Substitutions in a nanobody against a Fundicoccus ignavus FeS cluster biogenesis domain-containing protein

Target sequence: MMELTFTEAAVSALSERHAVNQLSLFYDAGTEVCACANSGVFRLIANDNNDPYDTIIDTNLGQVKAQGWAMIYLDAHNVIDYSSDRHSFVLKSERGFLNLNLSLKVLPNETVASK

Starting nanobody: QVQLVETGGGLVQAGGSLRLSCAASGNLSSAYVRGWFRQAPGKQRELVAAIAPLGQTNYADSVKGRFTISRDNTKGSVYLQMNSLKPEDTAVYYCAAGTSLTSEEAYDYWGRGTQVTVSS

Computed backbone of the complex, before any changes:
Amino acid sequence: MMELTFTEAAVSALSERHAVNQLSLFYDAGTEVCACANSGVFRLIANDNNDPYDTIIDTNLGQVKAQGWAMIYLDAHNVIDYSSDRHSFVLKSERGFLNLNLSLKVLPNETVASK
Amino acid sequence: QVQLVETGGGLVQAGGSLRLSCAASGNLSSAYVRGWFRQAPGKQRELVAAIAPLGQTNYADSVKGRFTISRDNTKGSVYLQMNSLKPEDTAVYYCAAGTSLTSEEAYDYWGRGTQVTVSS
Repeated sequence: MMELTFTEAAVSALSERHAVNQLSLFYDAGTEVCACANSGVFRLIANDNNDPYDTIIDTNLGQVKAQGWAMIYLDAHNVIDYSSDRHSFVLKSERGFLNLNLSLKVLPNETVASK
Repeated sequence: QVQLVETGGGLVQAGGSLRLSCAASGNLSSAYVRGWFRQAPGKQRELVAAIAPLGQTNYADSVKGRFTISRDNTKGSVYLQMNSLKPEDTAVYYCAAGTSLTSEEAYDYWGRGTQVTVSS
């Protein structure tokens, strides 16, 4: 029964960045995380129309696509917040912070065809 | 304490329309999912429609194309436009607020309900 919820601050920050559709929680196993040589890090991707994801997480923002094998790195109750002091999203759980600098990548979406 | 209050129910003939409204008293977070559920006599309560803070929606298959959920984040209000009503839409309709577009158990706040009756 794994839960993922976005705080009001996170919702606002996503809206400001036009990151409102096709959200994925991507575990980047090749990212430098200095706690362990084999550790990866979660990232948020918006407008993600790629389909390597085999898992859906129900959230207060709707369905978020995820890699099923990486769910072991989450806890039972996970929260994505936004820290204005850090200017970043954070991923936390009942055990503490899982990623203090959760990056957001907004992929190109359907372009307005006006010229 | 948050209270949700449904209005707009009533009696309508088949093929008609109704618009349900849900007002929230108190400080309901804008990060909640808002939903409409219904319960007909002798049946389990079921999700009708839900809408996330940034606009993603979910509808029961039985109402797709006929019902539209919307929200006004400035007023904290949620609406259900019900068109092409059928006798099987007869139920008590409840508004609710929670953290899931799909799971009833994730809804923390519930209204008292409003009766919708669709006559043939």

The site combines a helical patch around target Glu8 and Val11 with the stretch from Asp58 to Gln63. The binder's CDR1 meets Glu8 and Asn60, CDR2 covers the hydrophobic Val11, Val20 and Leu61, and CDR3 runs along Asp58, Asn60 and Gly62. Numbering is sequential along each chain. All structures and changes in binding here are predictions, not measurements.

Round 1 changes binder proline 53 to valine, and once it is introduced, the predicted interaction weakens. Pro53 in CDR2 rests against target Leu61, while the variant has no reliable pose. Proline's rigidity may help shape the loop in this background.

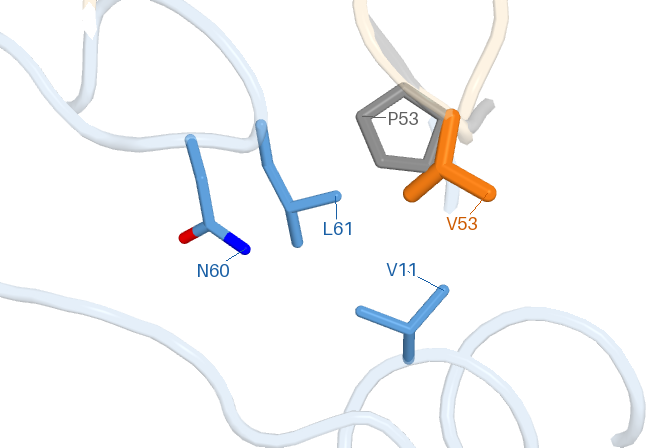
Proline 53 to valine, overlaid on the earlier pose, with the old side chain gray, the new one orange, and target Val11, Asn60 and Leu61 blue. Only one of the repeated predictions is pictured each time, with dashes for its possible hydrogen bonds; some don't hold up in repeat predictions, and the text doesn't count them.

Round 2 pairs serine 30 to histidine with proline 53 to serine, and predicted binding trails the starting design. The original residues hydrogen-bond to target Glu8 and touch Leu61, respectively. The variant cannot be placed with confidence, and either substitution could be responsible.

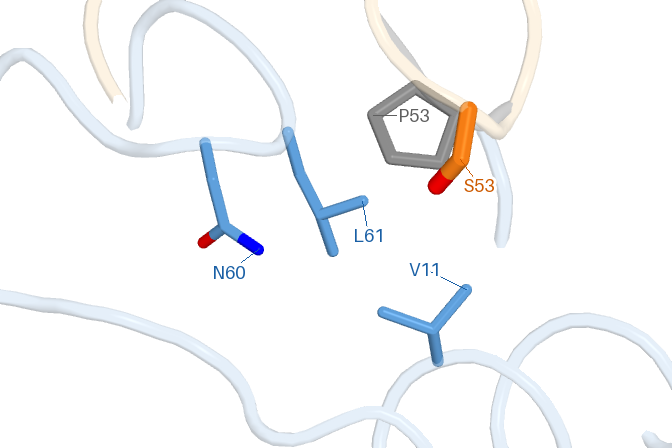
Proline 53 to serine, overlaid on the earlier pose, beside target Val11, Asn60 and Leu61.

With leucine 54 to threonine, threonine 99 to leucine and leucine 101 to phenylalanine in round 3, the target is predicted to be engaged less well. Leu54 covers target Val11, Val20 and Leu61, which a small polar threonine may do poorly. With an uncertain pose and simultaneous changes, that remains a guess.

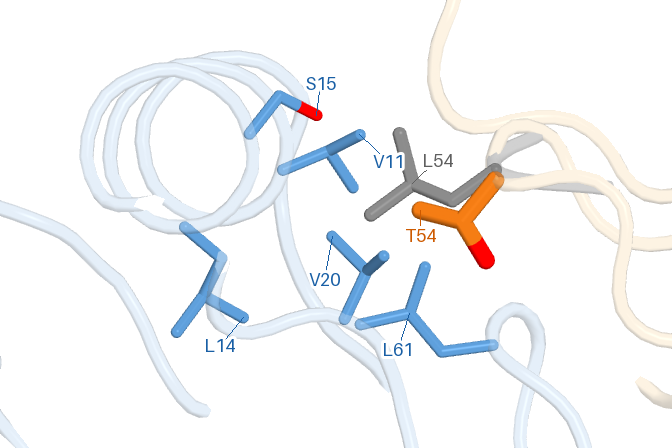
Leucine 54 to threonine among target Val11, Leu14, Val20 and Leu61.

In round 4, alanine 52 to aspartate within CDR2 is predicted to disfavor binding. Ala52 lies against target Leu61. No dependable pose emerges, but burying a charge against leucine would plausibly be costly.

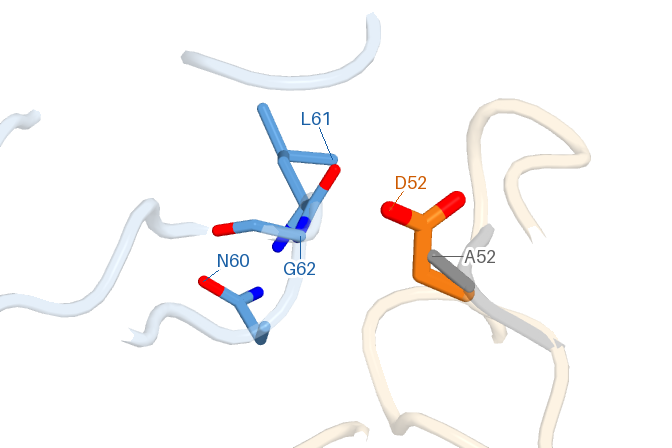
Alanine 52 to aspartate, overlaid on the earlier pose, near target Asn60, Leu61 and Gly62.

Once serine 30 to histidine and threonine 99 to asparagine are introduced in round 5, the modelled interaction weakens. Ser30 hydrogen-bonds to target Glu8, and Thr99 pairs backbone to backbone with Asn60. Their replacements cannot be located reliably, so the cause stays open.

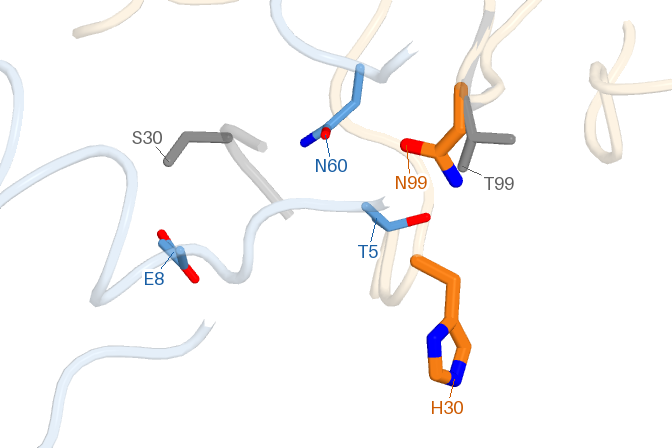
Threonine 99 to asparagine and serine 30 to histidine, overlaid on the earlier pose, with target Thr5, Glu8 and Asn60.

Round 6 combines alanine 31 to serine with serine 100 to arginine, and predicted binding resembles that of the starting design, still the best so far. Ser31 keeps alanine's contacts with target Glu8 and Asn60. Arg100 settles against Asp58 and Thr59, which serine only grazes, but binder Thr102 loses its hydrogen bond to Asp58. Gain and loss may cancel.

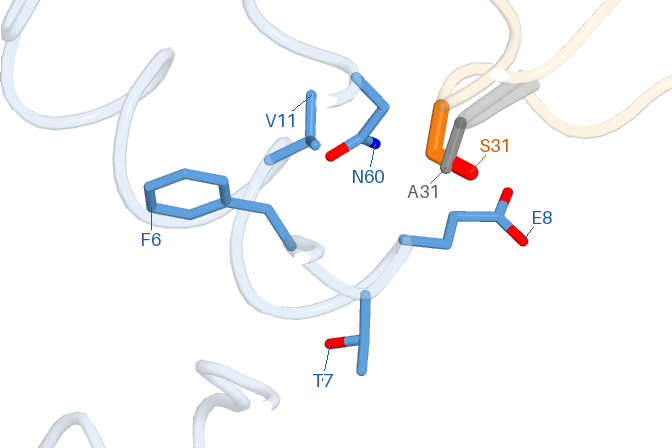
Alanine 31 to serine beside target Glu8, Val11 and Asn60.

With threonine 99 to arginine in round 7, the target is predicted to be engaged better. This CDR3 position keeps its backbone bond to target Asn60, while the long, positive side chain adds a salt bridge to Glu3 and leans on Thr5. That extra reach probably explains the gain, and Arg99 is carried forward.

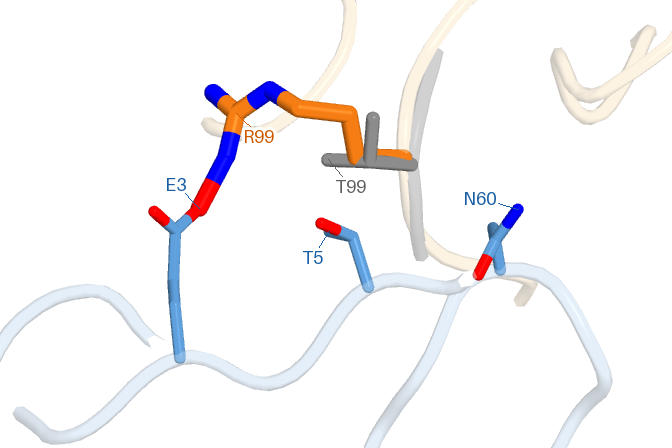
Threonine 99 to arginine with target Glu3, Thr5 and Asn60.

In round 8, proline 53 to valine together with serine 100 to asparagine is predicted to disfavor binding strongly. In the best design so far, Pro53 touches target Leu61 and Ser100 now hydrogen-bonds to Asp58. Disturbing both loops may be too much here, though there is no trustworthy pose to show it.

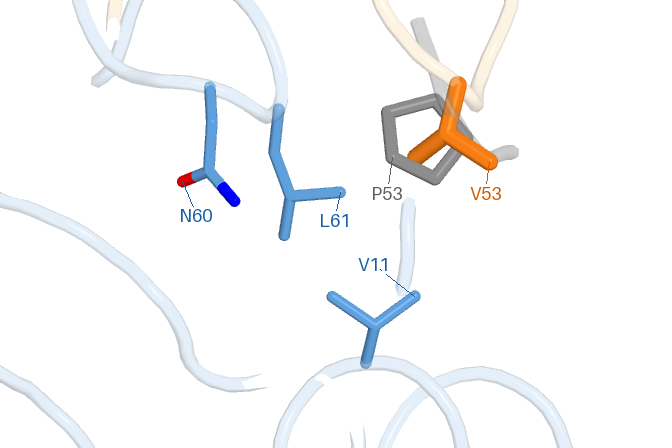
Proline 53 to valine near target Val11, Asn60 and Leu61.

Once round 9 introduces valine 33 to tyrosine, leucine 54 to phenylalanine and leucine 101 to isoleucine, the computed interaction weakens sharply. Val33 sits against target Asn60 and Leu54 on the hydrophobic patch, while Leu101 only skims the surface. The new aromatic rings might crowd the interface, but their placement is unresolved.

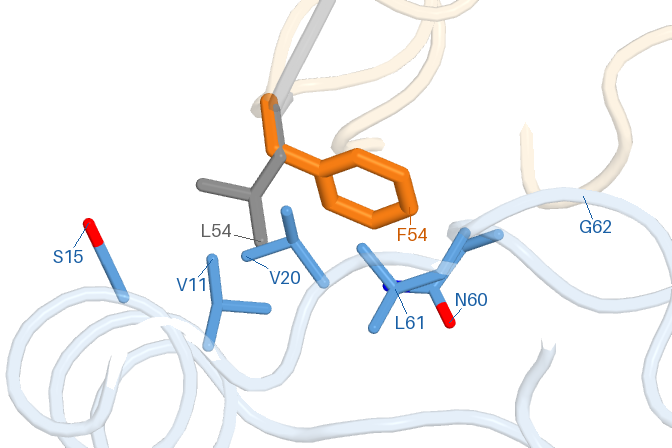
Leucine 54 to phenylalanine, overlaid on the earlier pose, with target Val11, Val20, Asn60 and Leu61.

Round 10 tries leucine 54 to phenylalanine alone, and predicted binding falls far behind the best design so far. Leucine fits against target Val11, Val20 and Leu61, whereas the variant finds no convincing pose. The larger, stiffer ring seems hard to accommodate with the binder's loops as they stand.

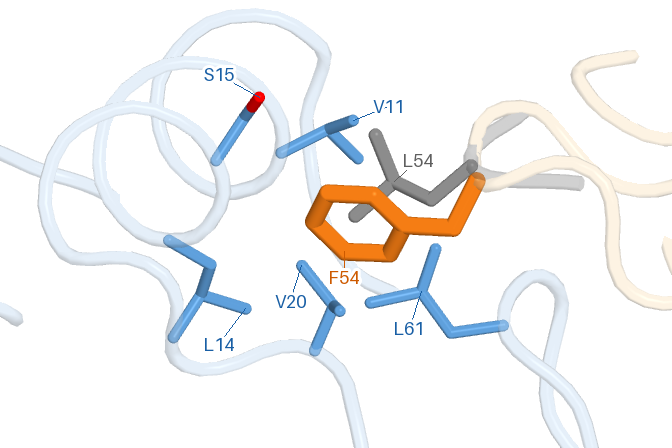
Leucine 54 to phenylalanine, overlaid on the earlier pose, among target Val11, Leu14, Val20 and Leu61.

With leucine 101 to phenylalanine in round 11, the target is expected to be engaged about as well as before. Light contact gives way to packing against target Gly62 and a backbone hydrogen bond to Asp58, and binder Ser100 and Thr102 also gain contacts. The contacts do not explain why no benefit follows, and Leu101 stays.

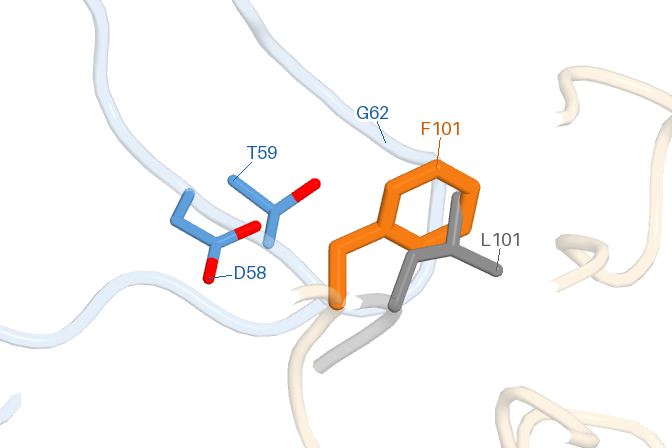
Leucine 101 to phenylalanine beside target Asp58, Thr59 and Gly62.

In round 12, alanine 31 to serine, proline 53 to valine and serine 100 to asparagine together have a neutral predicted influence and are not kept. Ser31 holds the backbone bond to target Asn60 but leaves Glu8, position 53 shifts from Leu61 to Val11, and Asn100 trades a hydrogen bond for packing along Asp58 and Thr59. Hydrogen bonds to Asp58 and Gln63 appear elsewhere. Only Ser31 separates this variant from round 8, so it seems to make the other two tolerable.

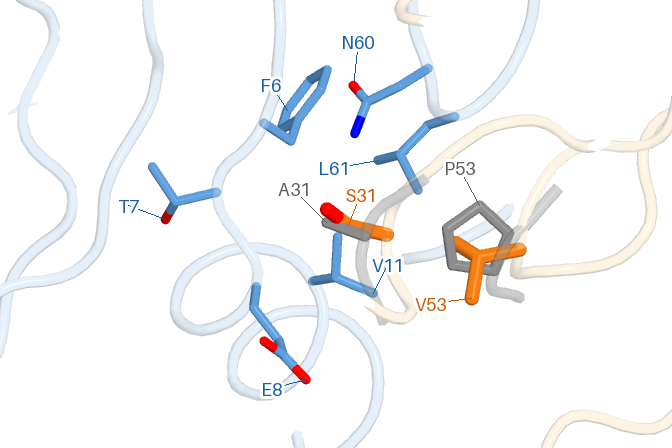
Alanine 31 to serine and proline 53 to valine with target Glu8, Val11, Asn60 and Leu61.

Round 13 combines alanine 31 to serine, leucine 54 to phenylalanine and serine 100 to asparagine, and predicted binding surpasses the best design so far. Phe54 keeps leucine's partners and extends to target Leu14 and Ser15. Ser31 adds contact with Val11, and Asn100 lies along Asp58 and Thr59. Binder Gln56 regains its hydrogen bond to the Gln63 backbone, while Ser30 loses its bond to Glu8. Given round 10, Ser31, Asn100 or both apparently let the ring fit. All three are carried forward.

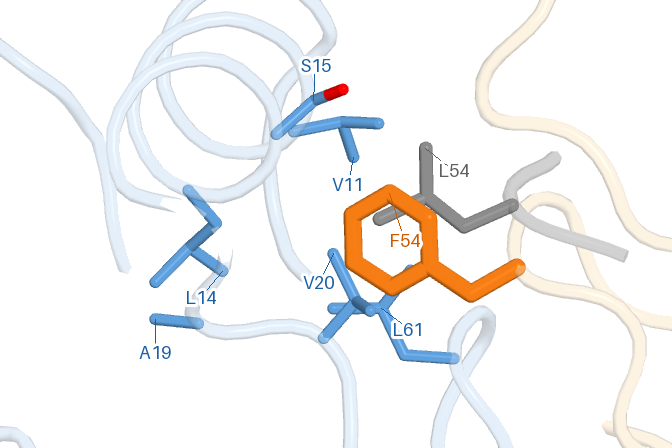
Leucine 54 to phenylalanine among target Val11, Leu14, Ser15, Val20 and Leu61.

In round 14, valine 33 to leucine within CDR1 is predicted to disfavor binding heavily. Both residues touch target Asn60, so the contacts do not explain the drop. The space may be too tight for anything larger than valine.

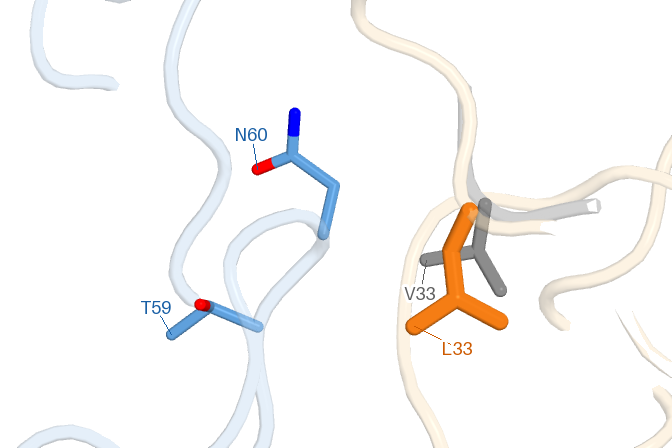
Valine 33 to leucine next to target Thr59 and Asn60.

Once serine 31 to glutamine is introduced in round 15, the modelled interaction weakens. Glutamine keeps the contacts with target Glu8 and Asn60 but touches Thr7 instead of Val11. A longer side chain may sit less comfortably against the helix.

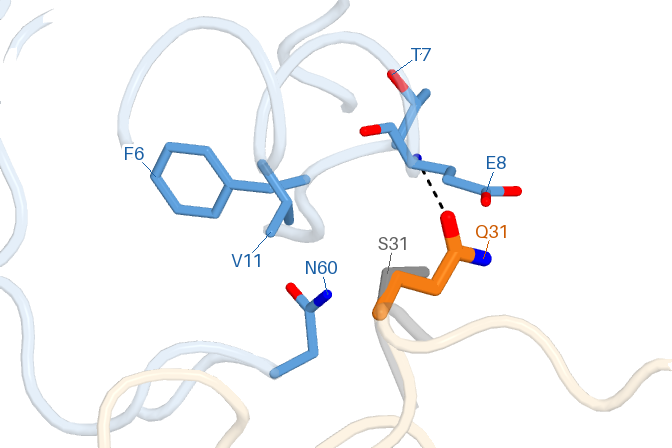
Serine 31 to glutamine with target Thr7, Glu8, Val11 and Asn60.

With proline 53 to valine and threonine 102 to serine in round 16, the target is predicted to be engaged better than by the best design so far. Val53 touches target Val11 and Asn60 as well as Leu61, and forms a backbone hydrogen bond with Asn60, plausibly through the amide hydrogen that proline lacks. Ser102 gives up threonine's packing but bonds to Asp58 through both backbone and side chain. Binder Ser31 and Phe54 lose touch with Val11 and Ser15, respectively. Both substitutions are kept, and neither can be credited alone.

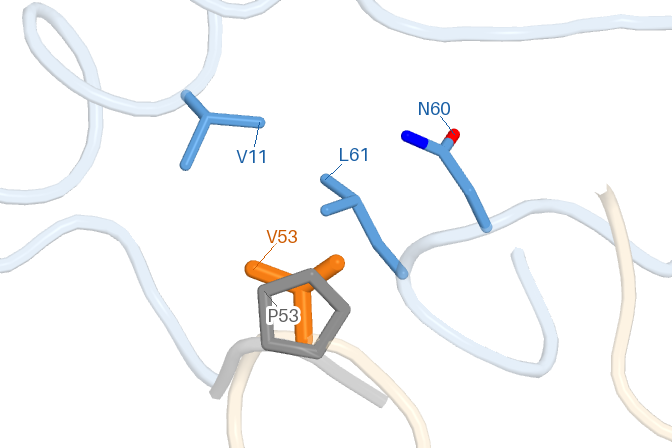
Proline 53 to valine beside target Val11, Asn60 and Leu61.

The best design overall carries Ser31, Val53, Phe54, Arg99, Asn100 and Ser102. Its interface is modelled with confidence, and it is predicted to bind far better than the start.

Final sequence: QVQLVETGGGLVQAGGSLRLSCAASGNLSSSYVRGWFRQAPGKQRELVAAIAVFGQTNYADSVKGRFTISRDNTKGSVYLQMNSLKPEDTAVYYCAAGRNLSSEEAYDYWGRGTQVTVSS

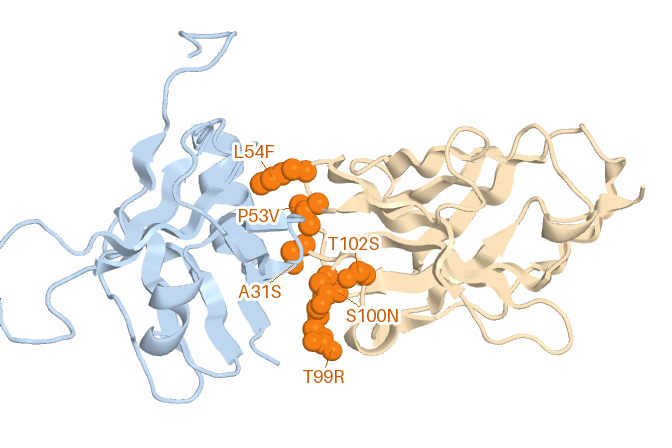
The final complex, with the target pale blue, the binder pale orange and side chains that differ from the start as orange spheres.

For this target, the predictions favor a hydrophobic CDR2 over Val11, Leu14, Val20 and Leu61, with binder Ala52, Val53 and Phe54. They also favor arginine at binder position 99 reaching target Glu3, compact side chains at 31 and 33, and backbone hydrogen bonds to target Asn60. Polar residues at binder positions 100 and 102 suit the surface around target Asp58.

They argue against aspartate at 52 and larger residues at 31 or 33. Val53 and Phe54 depend on their surroundings: each lowers predicted binding when tried alone, and each appears in an improved design only alongside Ser31 and Asn100.